# A minibinder for a TrmB-type regulator, one contact at a time

The target is the transcription regulator TrmB N-terminal domain-containing protein from Bacteroidota.

Target sequence: MEKYRDRIEKISITMESLGLTPVAARVYIYLLLSEEHQATFEQIVDYFKVSKSAVSNALKMLESVKMIESKTIGGQRKRYFSANLRNIFREEYLTARIKVFFDIMDDVRSIREIDDDFSKELEDVSILYKMMLVEIPMMLERWRRTVALNRKDK

Starting design: SDFLDRLSPQAKRDAAFMTLLVGFNMSMDLRAAGDDDDGDDSEEARRSAPGIMKSAMSLARKILRSIN

Structure prediction before any mutation:
């Protein structure tokens, strides 16, 4: 890992421009480059020589956005943090909030007794959410097919 | 840039939509995480949410401009 310090800094500057905090960007790239794509809290603190609170905040941020996950290995109490490249693209993750908004709009529509222009607007918005719930799985399927074709051509 | 040039128009549209969708969910996750913790440390994560969404919008726009 020591041989990567300069490269981690260079790549992390680009990651910061995508909206991650400076420490979160560096921790994420560190995890991607680590041999098993995982590390303990102590390994990360020791590598970057930053405060424990700065590392803790970075890990909380990355975990909140599903870029990393934690696990306990074997019977040990040690937690390992690992990069996960797929969680942010899972259908369930991408659709959960859209389903909540759809359910809210549908509930409001069922409560209203007046069929006015506003009720028609609520229905139009509900249709948009339904369309998104259909389109997201279709987009993910196109992605999976593209990846499969690319691997075949390799 | 080389990667974007090789994508079909439909793949570029999918990538742009995915970028916006991921950025939206990450932004909302950071705002929700701040609600569970009132410390200064959780405020740093919450403050990052608008930047992530802006970056996703900027990237999606770049991808869409590469179509034709």
């Amino acid at each position: 890992m020591e041989k990567y310090r300069d490269r981690i800094e260079k790549i992390s500057i680009t990651m910061e421009s995508l909206g991650l905090t400076p420490v979160a960007a560096r921790v994420y790239i560190y995890l991607l480059l680590s041999e098993e794509h995982q590390a303990t809290f102590e390994q990360i603190v020791d590598y970057f020589k930053v405060s424990k609170s700065a590392v803790s905040n970075a890990l909380k941020m990355l975990e909140s956005v599903k870029m990393i996950e934690s696990k306990t290995i074997g019977g040990q109490r040690k937690r390992y943090f690992s990069a996960n490249l797929r969680n942010i693209f899972r259908e369930e993750y991408l659709t959960a909030r859209i389903k909540v908004f759809f359910d809210i709009m549908d509930d409001v529509r069922s409560i209203r007794e007046i069929d006015d222009d506003f009720s028609k607007e609520l229905e139009d918005v509900s249709i948009l959410y339904k369309m998104m719930l259909v389109e997201i799985p279709m987009m993910l399927e196109r992605w999976r097919r593209t990846v499969a074709l690319n691997r075949k051509d390799k | 840039s080389d990667f974007l040039d090789r994508l079909s128009p439909q793949a570029k549209r999918d990538a742009a939509f995915m970028t916006l969708l991921v950025g939206f969910n990450m932004s909302m996750d950071l705002r929700a995480a701040g609600d569970d913790d009132d410390g200064d440390d959780s405020e740093e994560a919450r403050r990052s949410a608008p930047g992530i969404m802006k970056s996703a919008m900027s990237l999606a726009r770049k991808i869409l401009r590469s179509i034709n």

Every structure, contact and ranking described here was computed; no affinity was measured.

## Helix 2 beside the target's G19 loop

The first step was G51K/I52M. Once this variant is considered, binding to the target is predicted to increase relative to the template, here the starting design. Both positions sit on the binder's helix 2, over the target's L18 and G19. G51 had made only slight contact there, while K51 lay against G19. M52 touched the loop more lightly than I52 had. Nearby, the side chain of S48 gained a hydrogen bond to the backbone of G19, and S55 lost one to L18. Lysine probably helped by supplying a side chain where glycine has none, but the two changes were not separated. The double variant became the template.

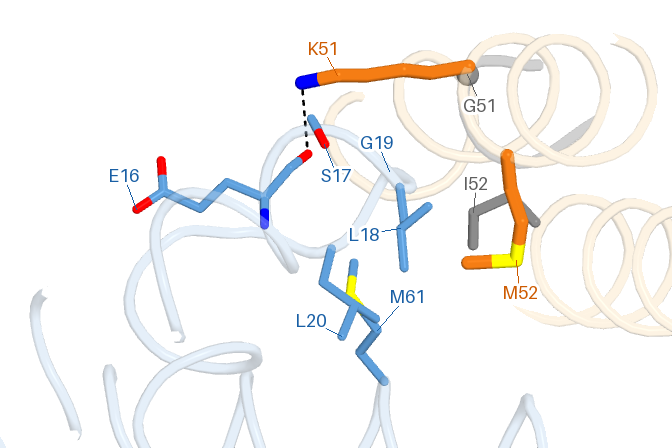
G51K and I52M near target residues L18, G19 and L20, with the old side chains in gray, the new ones in orange and the target's residues in blue. Throughout, dashed lines are the polar contacts of just the one model drawn; only those that persist from model to model count as bonds in the text.

## Along helix 1, with its flanking loop

Step two was D14V/L21K/E44D. It yields a binder that, compared to the template, is predicted to grip the target far less firmly. In helix 1, D14 had packed on the target's M139 and formed a salt bridge with R142, while L21 lay against I136. In helix 2, E44 packed on T21. The model could not place any of the three replacements dependably. Valine cannot pair with R142, and lysine puts a charge where leucine met a greasy surface; either could plausibly hurt. The template was kept.

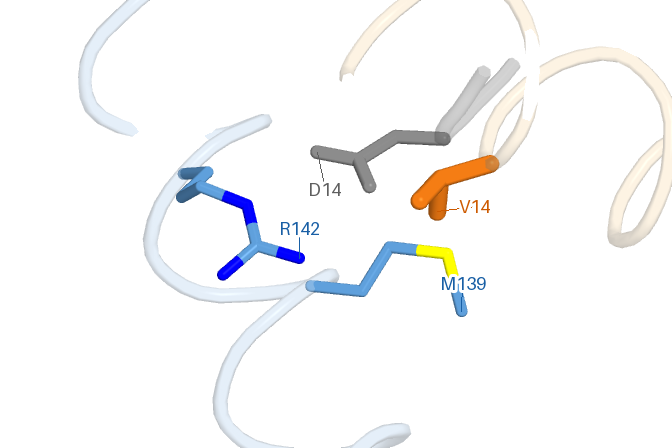
D14V, laid onto the earlier pose, with target residues M139 and R142.

Step three was L7V/L21M. Judged against the template, it is expected to confer much diminished binding. L7, in the loop before helix 1, had only grazed the target's T146, and V7 made no lasting contact. M21 exchanged I136 for I98, and M52 now packed on G19. These modest shifts do not explain so large a predicted loss. The template stayed as it was.

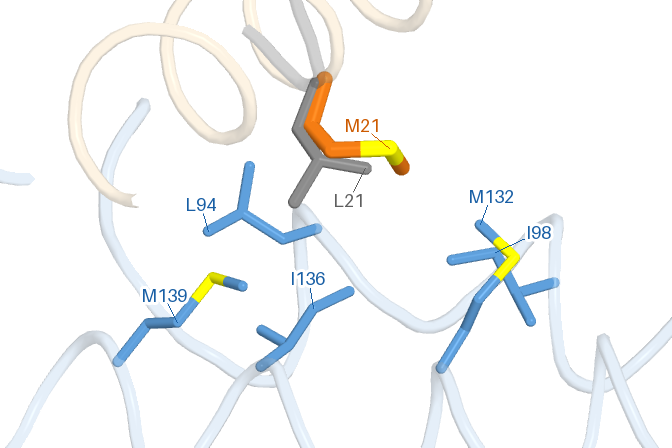
L21M among target residues L94, I98, M132, I136 and M139.

Step four was F24P/M28I. Once this variant is considered, binding is expected to decrease greatly relative to the template. F24 and M28 are both on helix 1, and both had packed on the target's R97. Neither new side chain had a trustworthy position. Proline fits poorly inside a helix, which may be the larger problem, though M28I was never tried alone. The template did not change.

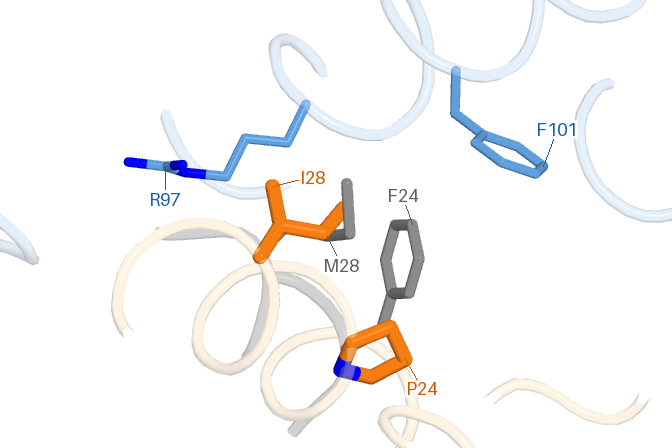
F24P and M28I with target residues R97 and F101.

Step five was R6Y/L21F. It yields a binder predicted to grip the target much less firmly than the template. R6, in the leading loop, had hydrogen-bonded to the target's N150, and L21 had packed on I136. Both contacts became uncertain. Phenylalanine is still greasy but bulkier than leucine, so a poor fit is one possible reason. The template carried on unchanged.

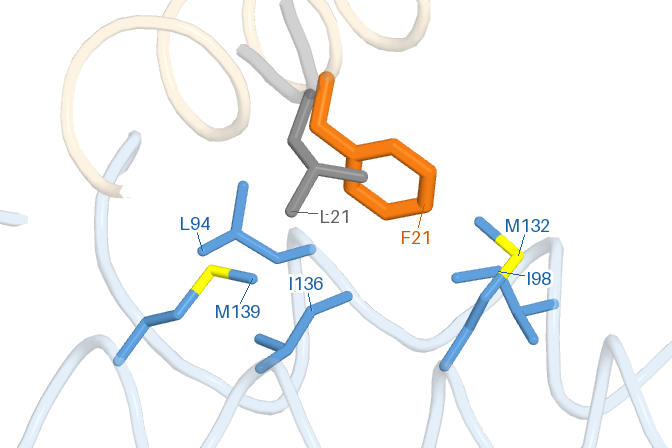
L21F with target residues L94, I98, M132, I136 and M139.

Step six was N25I/D29Y/S48Y. Judged against the template, it is predicted to confer far weaker binding. N25 had packed on the target's Y93, its side chain hydrogen-bonding to R97 and its backbone to both residues. D29 had packed on S64, V65 and Y93, with salt bridges to K66 and R97 and a hydrogen bond to Y93. S48 had bonded to the backbone of G19. None of these contacts could be relied on afterwards. Isoleucine cannot hydrogen-bond through its side chain and tyrosine lacks aspartate's charge, a likely part of the loss. The variant was dropped.

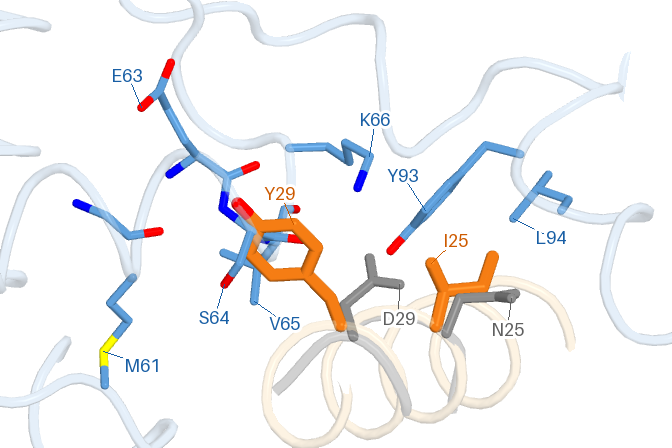
N25I and D29Y, laid onto the earlier pose, near target residues S64, V65, K66 and Y93.

Step seven was Q10R/D29H. Once this variant is considered, binding is expected to fall greatly relative to the template. Q10 had packed on the target's R142, and D29 had held its salt bridges to K66 and R97. The prediction settled on no clear position for R10 or H29. Arginine sets positive charge near R142, and histidine gives up a firm negative charge between two basic residues; both are plausible costs. The template remained.

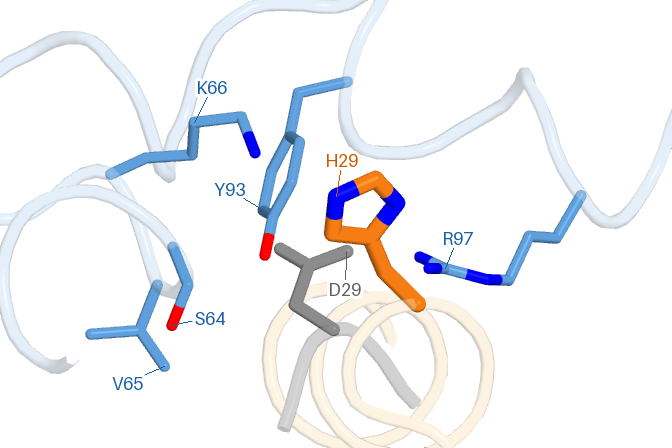
D29H, laid onto the earlier pose, with target residues S64, V65, K66, Y93 and R97.

Step eight was R6M/D29L/K51N. It yields a binder predicted to hold the target far less firmly than the template. The changes put at risk R6's hydrogen bond to N150, D29's polar contacts with K66, R97 and Y93, and K51's packing on G19, and none was dependably replaced. Leucine cannot form salt bridges, which probably contributed, but the other two changes may have as well. The template was retained.

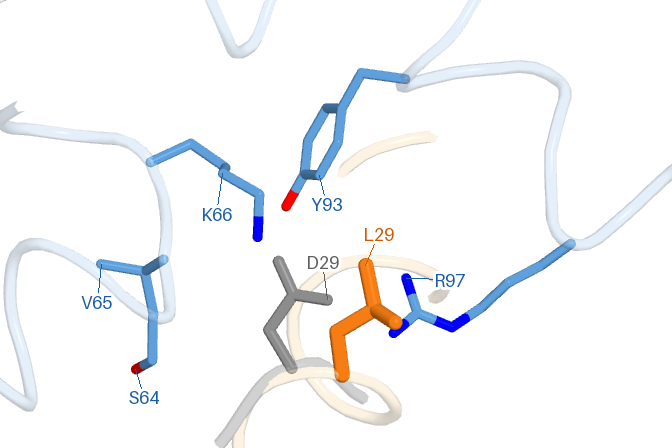
D29L, laid onto the earlier pose, with target residues S64, V65, K66, Y93 and R97.

## The groove under both helices

Step nine was M26Q/A45M. Judged against the template, it is predicted to confer improved binding. On helix 1, M26 had packed on the target's V65 and M67. Q26 kept V65, gave up M67 and added a side-chain hydrogen bond to the backbone of V65, while its own backbone stayed bonded to Y93. On helix 2, A45 had only brushed M61, whereas M45 packed on K60 and M61. D41 traded a hydrogen bond with N57 for a salt bridge with K60, and M52 reached V65. F3's packing on N150 and S55's bond to the backbone of S17 were lost. The added polar bond and the larger side chain at 45 are both reasonable explanations. This variant became the template.

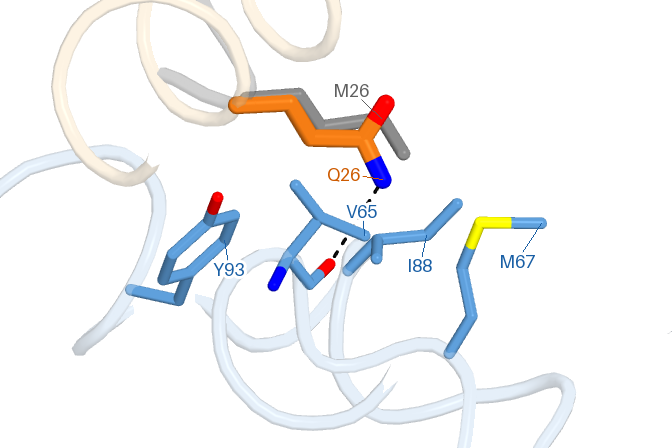
M26Q with target residues V65, M67, I88 and Y93.

Step ten was M18L/F24W/D41F. Once this variant is considered, binding is expected to increase relative to the template. L18 kept its packing on the target's M139 and L140 but lost F89 and L94. W24 held R97 and added F101. F41 gave up the salt bridge with K60 yet packed on N57, K60 and M61. F3 regained N150 and D29 regained V65, while N25 lost its backbone bond to Y93 and M45 its packing on K60. Wider aromatic surface at 24 and 41 may account for the gain, though the three changes came together. The template now carried all three.

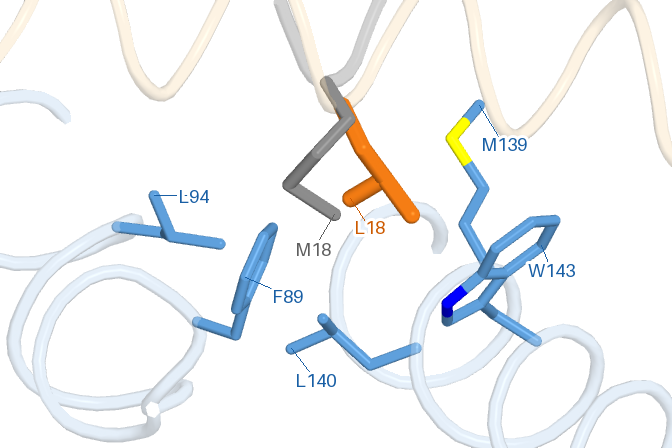
M18L with target residues F89, L94, M139, L140 and W143.

Step eleven was F3G/A33T/M45E. It yields a binder predicted to grip the target less firmly than the template. In the leading loop, F3 had packed on the target's W143 and N150; G3 made no steady contact. T33 packed on K60 and S64 and hydrogen-bonded to S64, where A33 had barely met S64. E45 packed on T21, N57 and M61, where M45 had packed on M61 alone. Since positions 33 and 45 gained contacts, the missing aromatic ring at position 3 is the likelier cause, but this is unproven. The template was left alone.

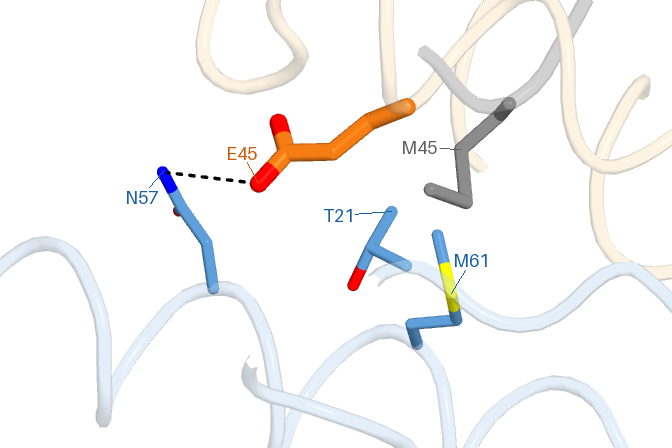
M45E with target residues T21, N57 and M61.

## The W143 end and the charged rim

Step twelve was L7E/D14Y. Judged against the template, it is predicted to confer much diminished binding. L7 now packed on the target's W143, and D14 still packed on M139 and paired with R142. Neither replacement had a credible position. Glutamate puts charge where a greasy side chain met an aromatic one, and tyrosine cannot supply D14's negative charge, so both changes are suspect. The template held.

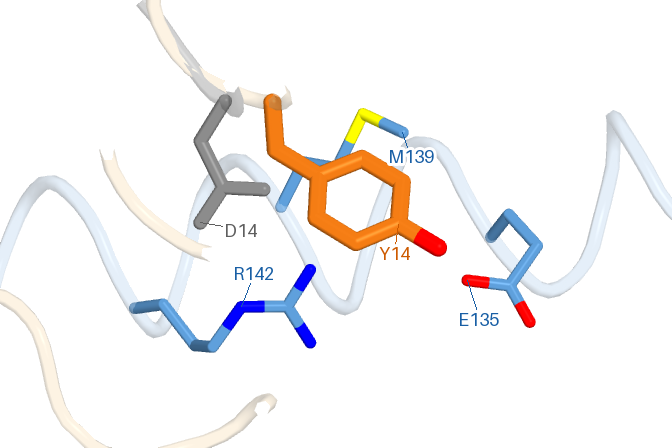
D14Y, laid onto the earlier pose, with target residues E135, M139 and R142.

Step thirteen was A32E/D37E. Once this variant is considered, binding is expected to stay level with the template. A32, on helix 1, had no steady contact, and E32 formed a salt bridge with the target's R97. In the loop between the helices, E37 preserved D37's salt bridge with K60 and packed on it too. F41 lost M61, which may have offset the new pairing. The template was not replaced.

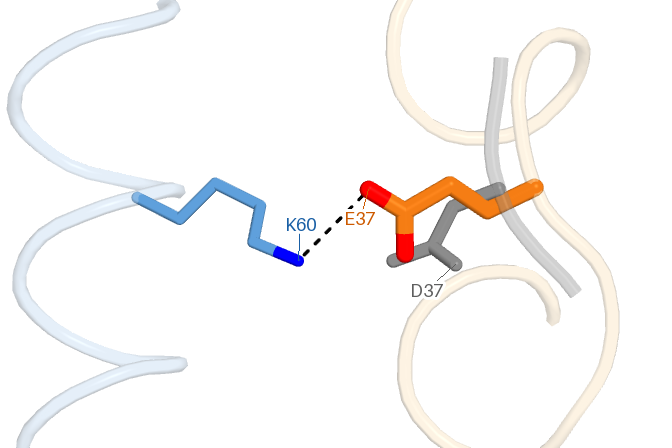
D37E with target residue K60.

Step fourteen was L7K/E44A. It yields a binder predicted to grip the target far less firmly than the template. K7 lost L7's packing on W143, and A44 lost E44's packing on T21. Elsewhere, D29 lost its salt bridge with K66, D37 its own with K60, and F41 its packing on M61. Lysine's charge suits an aromatic neighbor less well than leucine's greasy surface, a possible reason for part of the drop. The template was unchanged.

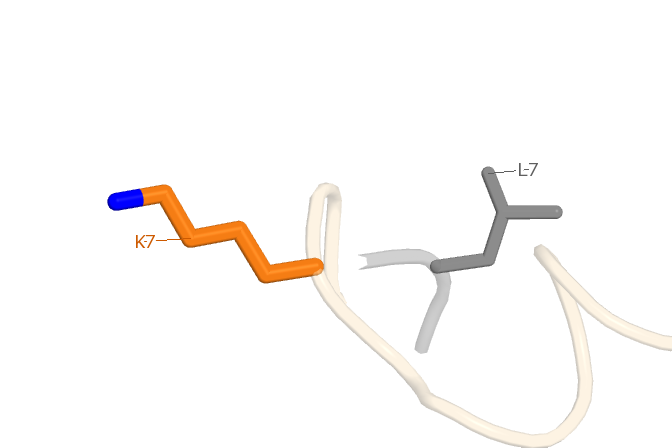
L7K, with the old binder laid onto the new pose and no target residue close enough to be drawn.

Step fifteen was A11Q/M52I. Judged against the template, it is predicted to confer no real change in binding. A11 had lightly touched the target's W143 and T146; Q11 touched only T146. I52 kept G19 but lost V65, perhaps because it is shorter than methionine. S55 gained side-chain bonds to the backbone of S17 and L18, while F3 lost N150 and D29 lost V65. Gains and losses roughly balanced, and the template stayed.

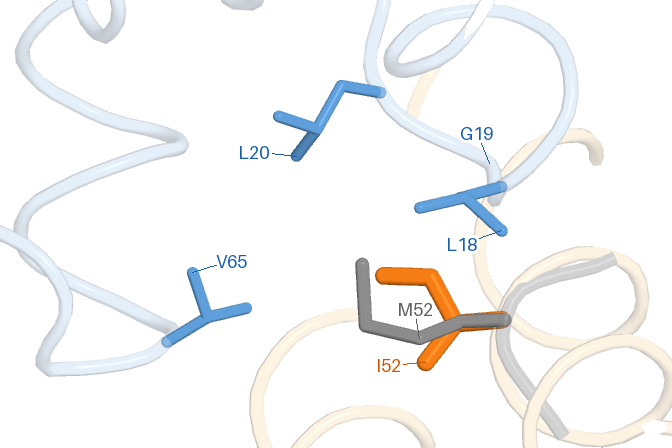
M52I with target residues L18, G19, L20 and V65.

Step sixteen was D29K/D37L. Once this variant is considered, binding is expected to decrease greatly relative to the template. K29 still packed on the target's S64 and K66 but lay near R97, another positive charge. L37 made no steady contact and lost the salt bridge with K60. N25 also lost its backbone bond to R97. Repulsion replacing attraction at position 29 is a natural explanation, with position 37 perhaps adding to it. The template persisted.

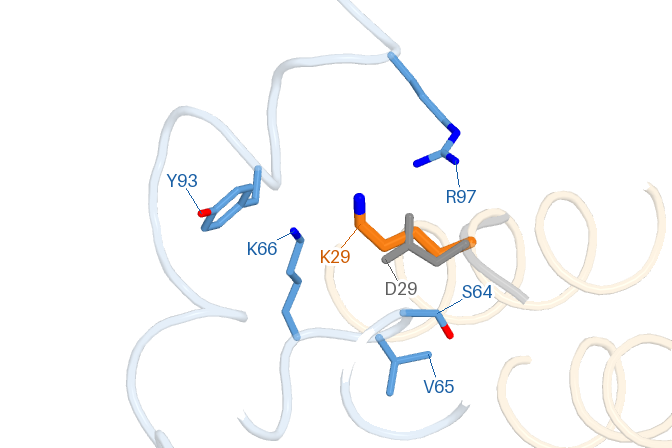
D29K with target residues S64, V65, K66, Y93 and R97.

Step seventeen was L21F/V22D/D29N. It yields a binder predicted to grip the target much less firmly than the template. L21 had packed on the target's L94 and I136, V22 on I88 and F89, and D29 had kept its salt bridges. All three new residues were left without a reliable position. Aspartate at 22 would put charge against greasy residues, and asparagine at 29 has none to offer K66 and R97. The template was kept.

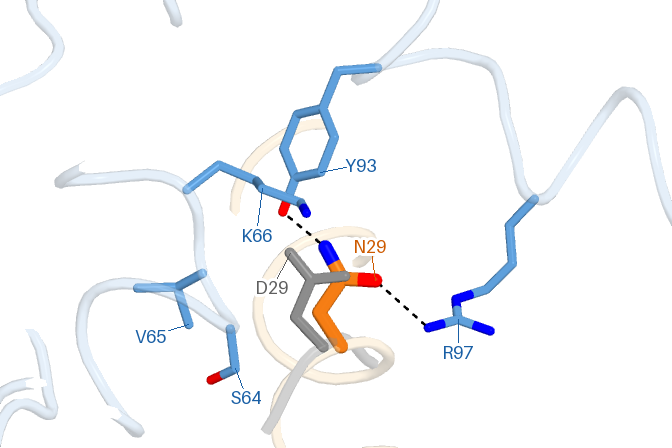
D29N with target residues S64, V65, K66, Y93 and R97.

Step eighteen was L7V/L18Y/M52T. Judged against the template, it is predicted to confer much diminished binding. L7 had packed on the target's W143, L18 on M139 and L140, and M52 on G19 and V65. No new contact could be trusted at any of these positions. Tyrosine is bulkier and more polar than leucine, and threonine is shorter than methionine, so poorer packing is a fair guess. The template stood.

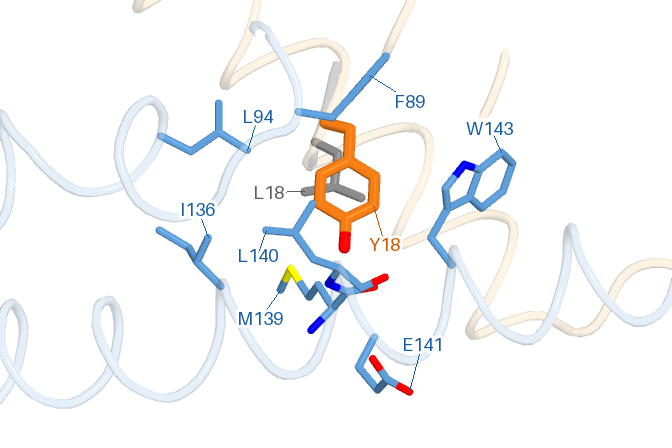
L18Y, laid onto the earlier pose, near target residues F89, L94, M139, L140 and W143.

## The whole interface

The overall best was the step-ten design, carrying M18L, F24W, M26Q, D41F, A45M, G51K and I52M. It is predicted to bind far better than the starting design.

Final design: SDFLDRLSPQAKRDAAFLTLLVGWNQSMDLRAAGDDDDGDFSEEMRRSAPKMMKSAMSLARKILRSIN

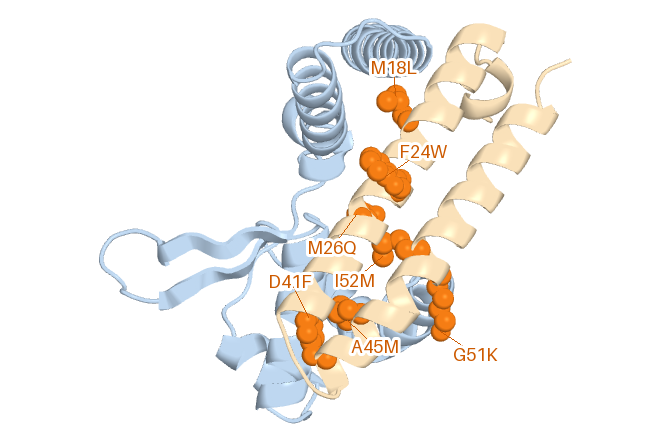
The whole final complex, with the target in pale blue, the binder in pale orange and the side chains that differ from the start shown as orange spheres.

## What this target wants from a binder

The predictions favor a greasy ridge on helix 1: leucine at 18 and 21, and valine at 22, against the target's I88, F89, L94, I136, M139 and L140. Lysine, methionine and phenylalanine at 21 all appeared in variants that fell sharply, so even greasy substitutes look risky there. Leucine at 7, facing W143, has a similar record against valine, glutamate and lysine.

Charge matters beside this ridge. Aspartate at 29 meets K66 and R97, and tyrosine, histidine, leucine, lysine and asparagine there all came with large predicted losses. Aspartate at 14 suits R142. Position 37 seems to need an acid for K60, with aspartate or glutamate serving about equally.

Broad side chains are favored at 24, 41 and 45, where tryptophan, phenylalanine and methionine cover R97, F101, N57, K60 and M61. Glutamine at 26 adds a bond to the backbone of V65. Around G19, the best design uses serine at 48, lysine at 51 and methionine at 52, though isoleucine at 52 came out about level in step fifteen.

What to avoid, on these predictions, is proline within helix 1, positive charge near R97 or R142, and charge against the greasy ridge. Every step combined changes, so these lessons about single positions remain inferences.